# Minibinder variants against a CopG family transcriptional regulator

The target is a CopG family transcriptional regulator.

Target sequence: MSTSKDPKTKLTVSIDRNVLKDAKKIASERRIPVSRLIENYLKFLAKPEVYCFKCGEKFSVNKAEVCAKCGWIICTKCKACRCSLSEESAEVAYHMRKVYEDLLGGRVK

Starting binder: ESFRRFFRRRFRELAKVLMNIYYRRNGLSPTFDPNNPTIEDLIIAYEILQSFPPKEEAEVFLLLFIIFLLN

Structure prediction before any mutation:
Amino acid sequence: MSTSKDPKTKLTVSIDRNVLKDAKKIASERRIPVSRLIENYLKFLAKPEVYCFKCGEKFSVNKAEVCAKCGWIICTKCKACRCSLSEESAEVAYHMRKVYEDLLGGRVK
Amino acid sequence: ESFRRFFRRRFRELAKVLMNIYYRRNGLSPTFDPNNPTIEDLIIAYEILQSFPPKEEAEVFLLLFIIFLLN
Repeated sequence: MSTSKDPKTKLTVSIDRNVLKDAKKIASERRIPVSRLIENYLKFLAKPEVYCFKCGEKFSVNKAEVCAKCGWIICTKCKACRCSLSEESAEVAYHMRKVYEDLLGGRVK
Repeated sequence: ESFRRFFRRRFRELAKVLMNIYYRRNGLSPTFDPNNPTIEDLIIAYEILQSFPPKEEAEVFLLLFIIFLLN
């Protein structure tokens, strides 16, 4: 039996009605299916990876080195850390990483 | 419930950072209210986030912004 590439199945969730309404409205404006938004989040939970804010490479946190100078994870491809980023990119990356740490059930520290 | 308030604060901080980038890039005075974001605010923040290399990350955060900030 040939496999469907990336076979899809149904997911049933209980979600706040107002949240879903807002999600559908914004997703429609950006032409992004709500199911794609949910799938992308579930992929992150199943295999936590971070993106490099310099080159865009996605890499596993578990295999990355940490910069001794700034304490940030070093990109496995381009070797960028906080020291290599513009202030603008570093500010965004910092806040996104704090969100990821919290979502993975890590400590708030 | 305390976890929901905590995550909401984290997302407010991130949204504020992204909106401030928008204002700086366009020479505008900041007007974003993190305590009462509008849908337009979040679309702007999403588009600013897309200007950085992790484009697929932006779609995850759009969902999270909707869940935590638009209630």

Every structure and binding outcome described here is a computational prediction, not a measurement.

Design 1. Phe11→Leu changes a residue in the binder's first helix that rests against target Val99. Bearing this mutation, the binder is predicted to bind more strongly than the starting sequence. Leu11 keeps the Val99 contact, binder Phe7 now reaches Val99 too, and binder Glu59 meets target Leu37, while binder Phe6 loses target Val108. The smaller side chain may let its neighbours settle around Val99. This design becomes the incumbent, the best so far and the base for further mutations.

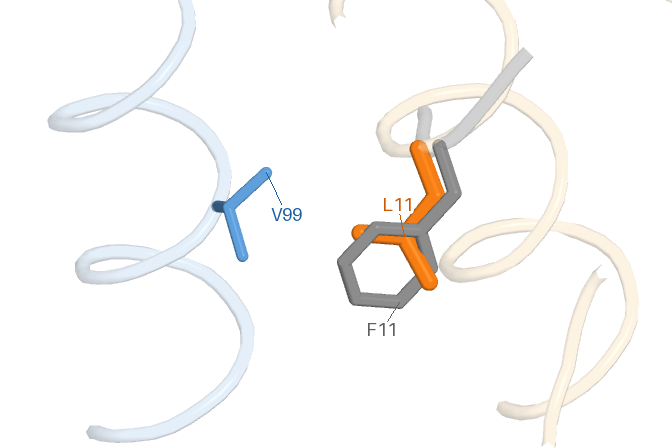
Phe11→Leu beside target Val99, with the old side chain in gray, the new one in orange and the target in blue. Here and below, any dashes link polar atoms that lie close in one sampled model; some don't hold up in repeat predictions, and the text doesn't count them.

Design 2. Asn71→Gln lengthens the binder's last residue, which only grazes target Asn18. The predicted affinity roughly equals that of the incumbent, and Asn71 stays. Gln71 lies against target Val19, while binder Leu63 loses target Ile38. A contact at the end of the chain may be too mobile to add much.

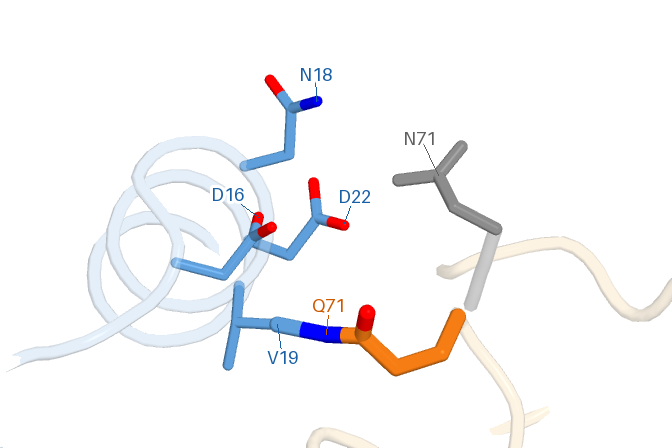
Asn71→Gln with target Asp16, Asn18, Val19 and Asp22.

Design 3. Leu70→Val shortens a side chain near the end of the binder's third helix that touches target Asp22. The binding outlook is likely neutral, and the mutation is not kept. Val70 has no lasting contact with the target, and binder Leu63 again loses target Ile38. A hydrocarbon against a charged aspartate is probably worth little to begin with.

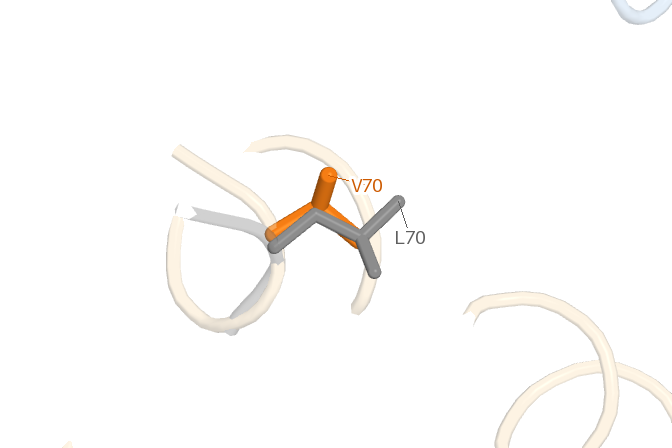
Leu70→Val, with the old binder overlaid on the new pose and no target residue near enough to draw.

Design 4. Phe6→Arg and Pro53→Val come together. Binder Phe6, in the first helix, leans on target Asp102, and binder Pro53, in the loop before the third helix, touches target Phe53. With both, the binder is expected to bind more tightly, and it becomes the incumbent. Arg6 forms a salt bridge with Asp102, while Val53 keeps target Phe53 and adds target Met96. Binder Arg10 and Glu57 gain hydrogen bonds to the target backbone at Lys98 and Tyr51, respectively. Less favorably, binder Glu40 nears the like charge of target Glu29, and binder Leu63 loses target Ile38. Charge pairing and extra nonpolar contact could each help, so neither mutation can take the credit alone.

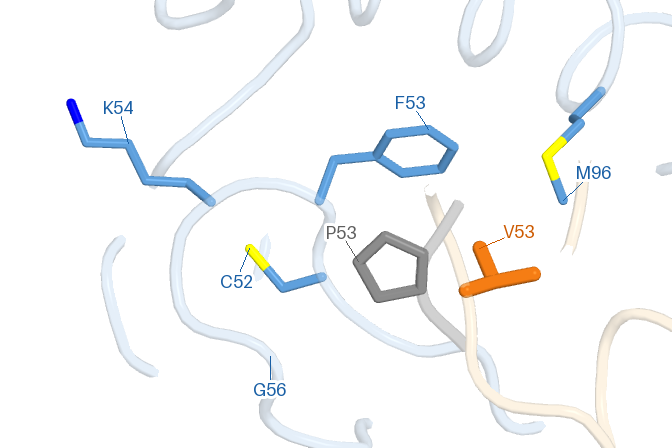
Pro53→Val with target Cys52, Phe53, Lys54, Gly56 and Met96.

Design 5. Leu63→Trp enlarges a third-helix residue that sits against target Leu37 and Tyr41. In predicted binding, it is probably indistinguishable from the incumbent, which stays. Trp63 keeps both contacts and adds target Ile38, and binder Glu40 is no longer close to target Glu29. The site appears to have room for a large ring without rewarding it.

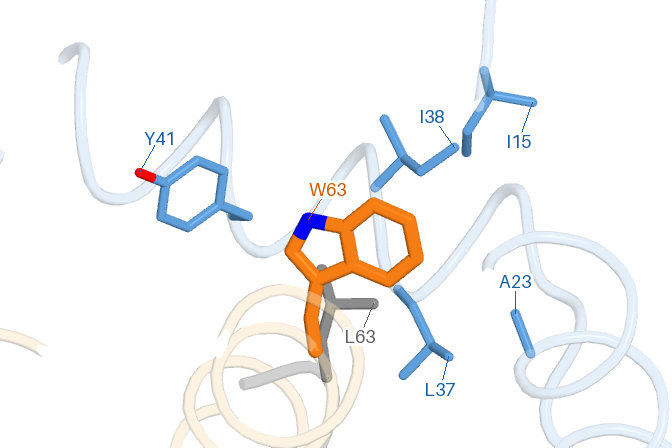
Leu63→Trp with target Ile15, Ala23, Leu37, Ile38 and Tyr41.

Design 6. Glu56→Ala trims a residue early in the third helix that hydrogen-bonds to target Tyr51 and forms a salt bridge with target Lys58. The binder bearing it is predicted to bind with about the same strength, so Glu56 stays. Ala56 only brushes target Asn40. Binder Glu57 loses its bond to the Tyr51 backbone, and binder Glu40 parts from target Glu29. The lost polar bonds may bring little net benefit because water competes for the same groups.

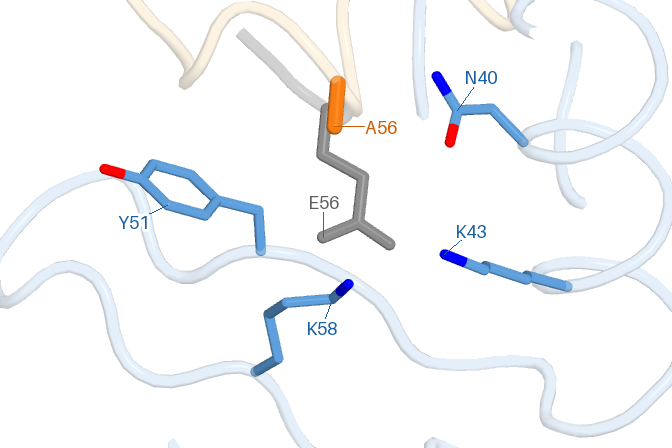
Glu56→Ala with target Asn40, Lys43, Tyr51 and Lys58.

Design 7. Ile66→Arg replaces a third-helix residue that lies against target Ala23 and Ile26. The computed affinity trails that of the incumbent, and the mutation is dropped. Arg66 forms a salt bridge with target Glu29, and the binder shifts on the target. Binder Ile67 now meets Ile26, while binder Ile39 loses target Lys25 and Ile26. The new charge pair probably cannot repay the disruption of this nonpolar patch.

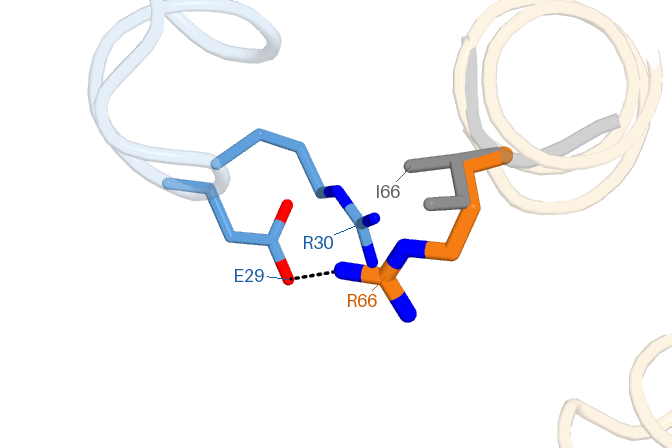
Ile66→Arg with target Glu29 and Arg30, the old binder overlaid on the new pose.

Design 8. Leu42→Ile alters a second-helix residue that has no consistent contact with the target. The predicted effect on binding is positive, and this design becomes the incumbent. Ile42 just grazes target Ile26. Binder Glu40 is no longer near target Glu29, and binder Glu57 loses its bond to the backbone of target Tyr51. These contacts do not clearly explain the gain, since the last two changes also occur in design 6.

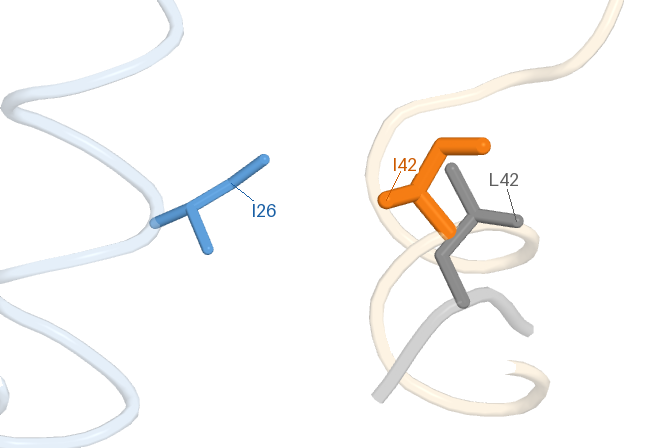
Leu42→Ile with target Ile26.

Design 9. Phe7→Met swaps a first-helix ring that touches target Val99, Asp102 and Leu103 for a flexible chain. With it, the binder is expected to bind about as tightly, and Phe7 stays. Met7 keeps Asp102 and Leu103 but not Val99. Binder Phe3 moves from Asp102 to Leu103, and binder Arg10 picks up Val99 while giving up its packing against Asp102 and its bond to the backbone of target Lys98. The neighbours seem to compensate for the missing ring.

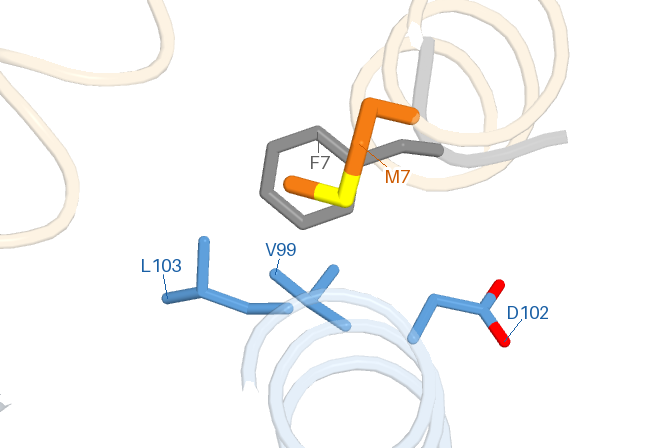
Phe7→Met with target Val99, Asp102 and Leu103.

Design 10. Val60→Ile adds a carbon to a third-helix residue in contact with target Asn40 and Tyr41. The prediction flags it as probably tighter than the incumbent, which it replaces. Ile60 rests against target Phe44 instead, with no other change in contacts. The longer branch likely reaches an aromatic surface that suits it better than the partly polar one valine touches.

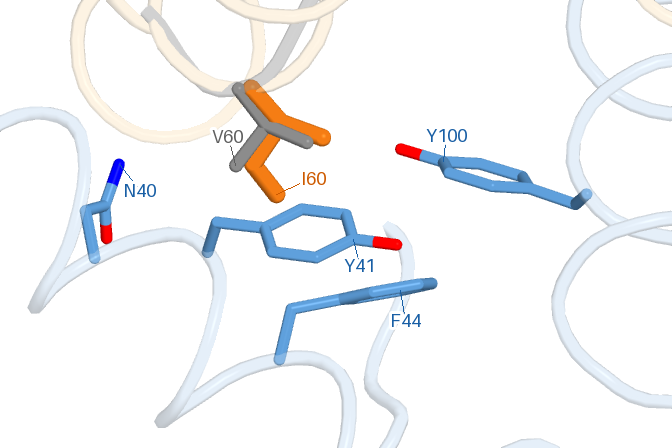
Val60→Ile with target Asn40, Tyr41, Phe44 and Tyr100.

Design 11. Leu49→Ile moves the branch point of a second-helix side chain that touches target Met96. Bearing this mutation, the binder has essentially unchanged predicted strength, and Leu49 stays. Ile49 touches the same methionine, which suggests that either nonpolar shape serves here.

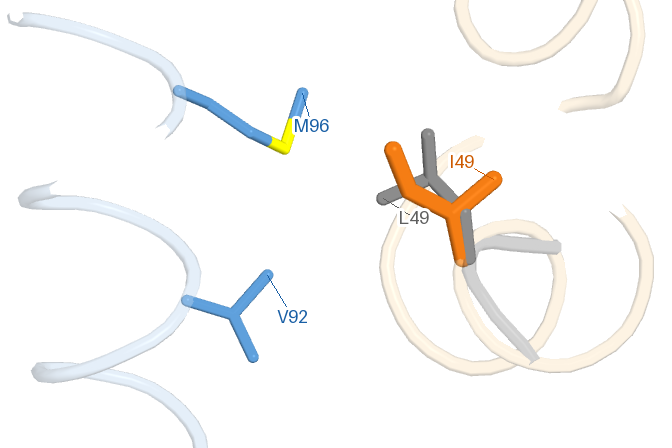
Leu49→Ile with target Val92 and Met96.

Design 12. Arg10→His changes a first-helix residue that forms salt bridges with target Glu101 and Asp102. The arginine also lies along target Lys98, bonding to its backbone while sitting near its positive charge. The modelled affinity about matches that of the incumbent, so Arg10 stays. His10 still touches Lys98 and hydrogen-bonds to Asp102. Relief from charge repulsion may offset the lost salt bridges.

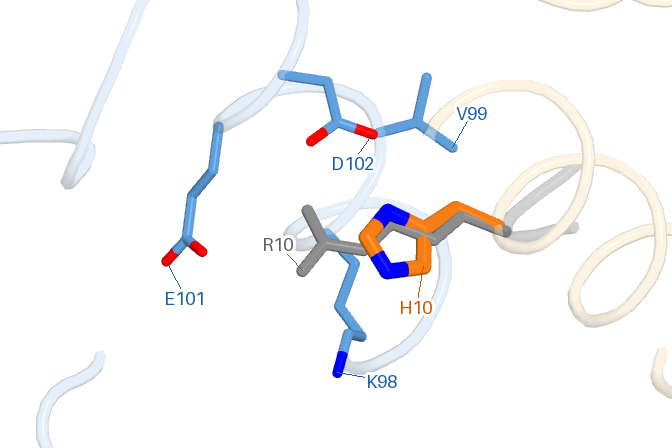
Arg10→His with target Lys98, Val99, Glu101 and Asp102.

Design 13. Ile66→Tyr puts an aromatic ring at the third-helix position facing target Ala23 and Ile26. The computed binding outlook is strongly negative, and Ile66 stays. Tyr66 keeps Ile26 but not Ala23, and binder Leu70 loses target Asp22. Together with the arginine in design 7, this suggests a snug site that suits a compact nonpolar side chain and takes long or bulky ones poorly.

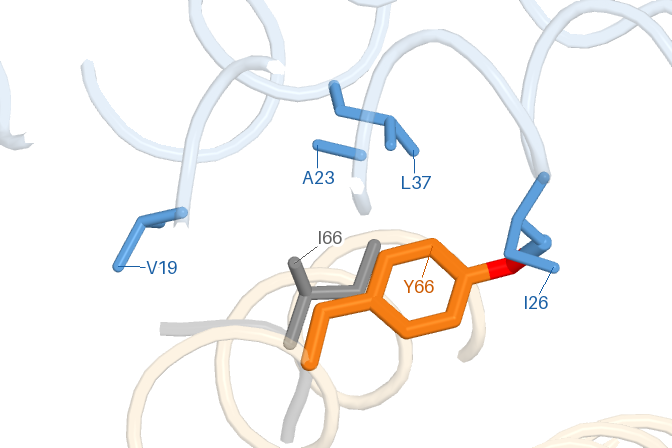
Ile66→Tyr with target Val19, Ala23, Ile26 and Leu37.

Design 14. Leu70→Ser places a small polar residue where the binder's leucine touches target Asp22. With it, the binder is expected to bind about as tightly, and the incumbent stands. Ser70 keeps the contact and adds a hydrogen bond to Asp22. Leucine, valine and serine all fare alike, so this position probably contributes little.

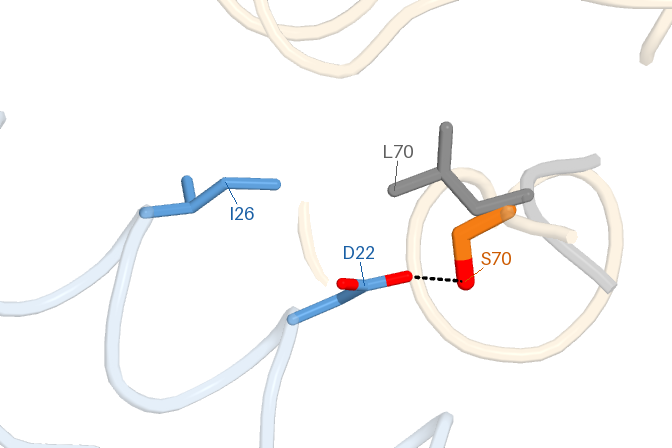
Leu70→Ser with target Asp22 and Ile26.

Design 15. Arg6→Met puts an uncharged chain at the first-helix position that forms a salt bridge with target Asp102. The prediction marks it as probably looser than the incumbent, and Arg6 stays. Met6 hardly reaches Asp102, and binder Arg10 loses both its bond to the backbone of target Lys98 and its salt bridge with target Glu101. The positive charge likely matters directly and may also help position Arg10. This supports a role for Arg6 in design 4, though the share of binder Val53 remains unknown.

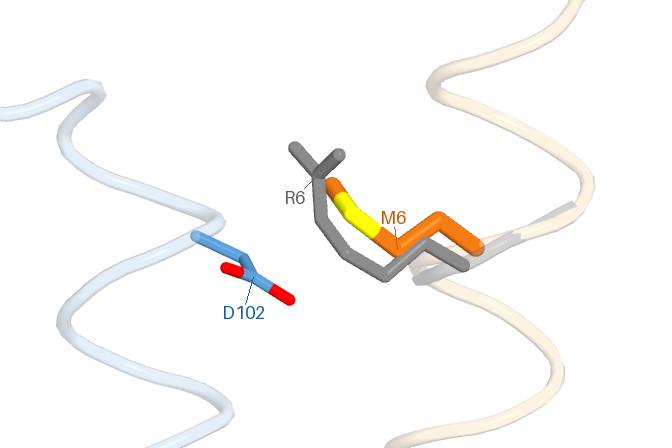
Arg6→Met with target Asp102.

Design 16. Ile43→Tyr and Pro54→Ile come together. Binder Ile43, in the second helix, touches target Ile26, and binder Pro54, in the following loop, rests on target Tyr51. Bearing both, the binder is predicted to bind far less strongly, and neither is kept. Tyr43 retains Ile26, reaches target Glu29 and Arg30, and hydrogen-bonds to Glu29. Ile54 retains Tyr51, but binder Lys55 and Glu59 both lose target Ile32. The ring may crowd the interface, or the loop may need proline's rigidity, and this pair cannot separate the two.

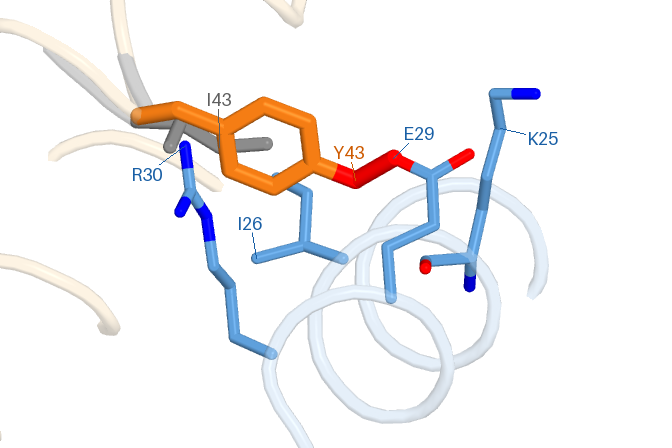
Ile43→Tyr with target Lys25, Ile26, Glu29 and Arg30.

Design 17. Ile42→Val and Phe61→Gly come together. Binder Ile42, in the second helix, skims target Ile26, and binder Phe61, in the third, lies against target Met96, Val99 and Tyr100. The predicted affinity falls short of the incumbent's, and neither mutation is kept. Val42 still skims Ile26, while Gly61 has no stable target contact. Binder Val53 and Glu57 lose Met96, and binder Ile66 gains target Asp22. Losing the ring, along with glycine's tendency to loosen helices, is a plausible cause. However, design 8 suggests that position 42 also matters, so the cost cannot be assigned to either alone.

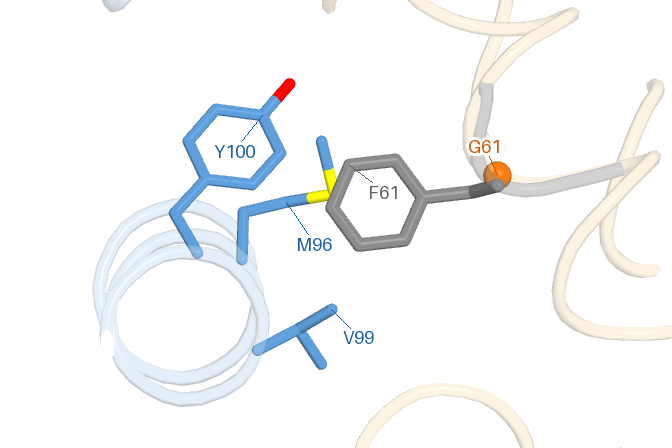
Phe61→Gly with target Met96, Val99 and Tyr100.

The best of the series is design 10, which carries Phe6→Arg, Phe11→Leu, Leu42→Ile, Pro53→Val and Val60→Ile. It is predicted to bind far more strongly than the starting binder, and its interface is modelled with confidence.

Final binder: ESFRRRFRRRLRELAKVLMNIYYRRNGLSPTFDPNNPTIEDIIIAYEILQSFVPKEEAEIFLLLFIIFLLN

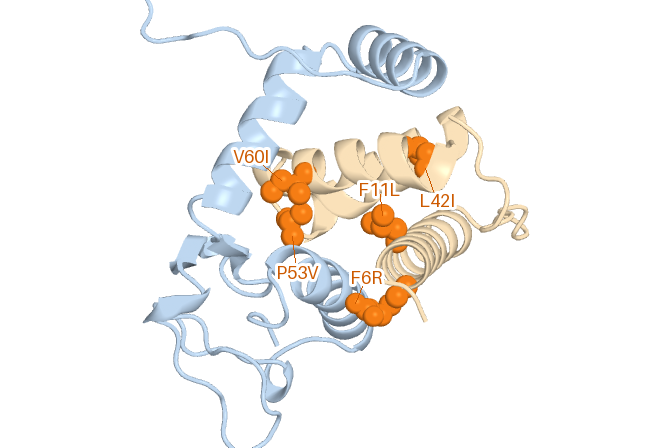
The whole final complex, with the target in pale blue, the binder in pale orange and the side chains that differ from the start as orange spheres.

Against this target, the predictions favor a nonpolar core with matched charges at its edge. Binder Phe7, Leu11, Leu14, Leu49, Val53 and Phe61 cover the surface around target Met96 and Val99. Leucine is favored over phenylalanine at binder position 11, while methionine at 7 and isoleucine at 49 are tolerated. Isoleucine is the favored choice at binder position 60, against target Phe44, at 66, against target Ala23 and Ile26, and, for less clear reasons, at 42. At the edge, binder position 6 does best with a positive charge facing target Asp102. The model also pairs binder Arg24 and Arg25 with target Glu88, binder Glu47 with target Arg30, and binder Glu59 with target Arg36, though no mutation tests these.

The predictions disfavor a charged or bulky side chain at binder position 66 and the loss of charge at 6. They also disfavor Tyr43 combined with Ile54, and Val42 combined with Gly61, so keeping binder Ile42, Ile43, Pro54 and Phe61 is the cautious choice. Binder positions 10, 56, 63, 70 and 71 accept the replacements tried without a predicted gain, even where those add a contact or a hydrogen bond.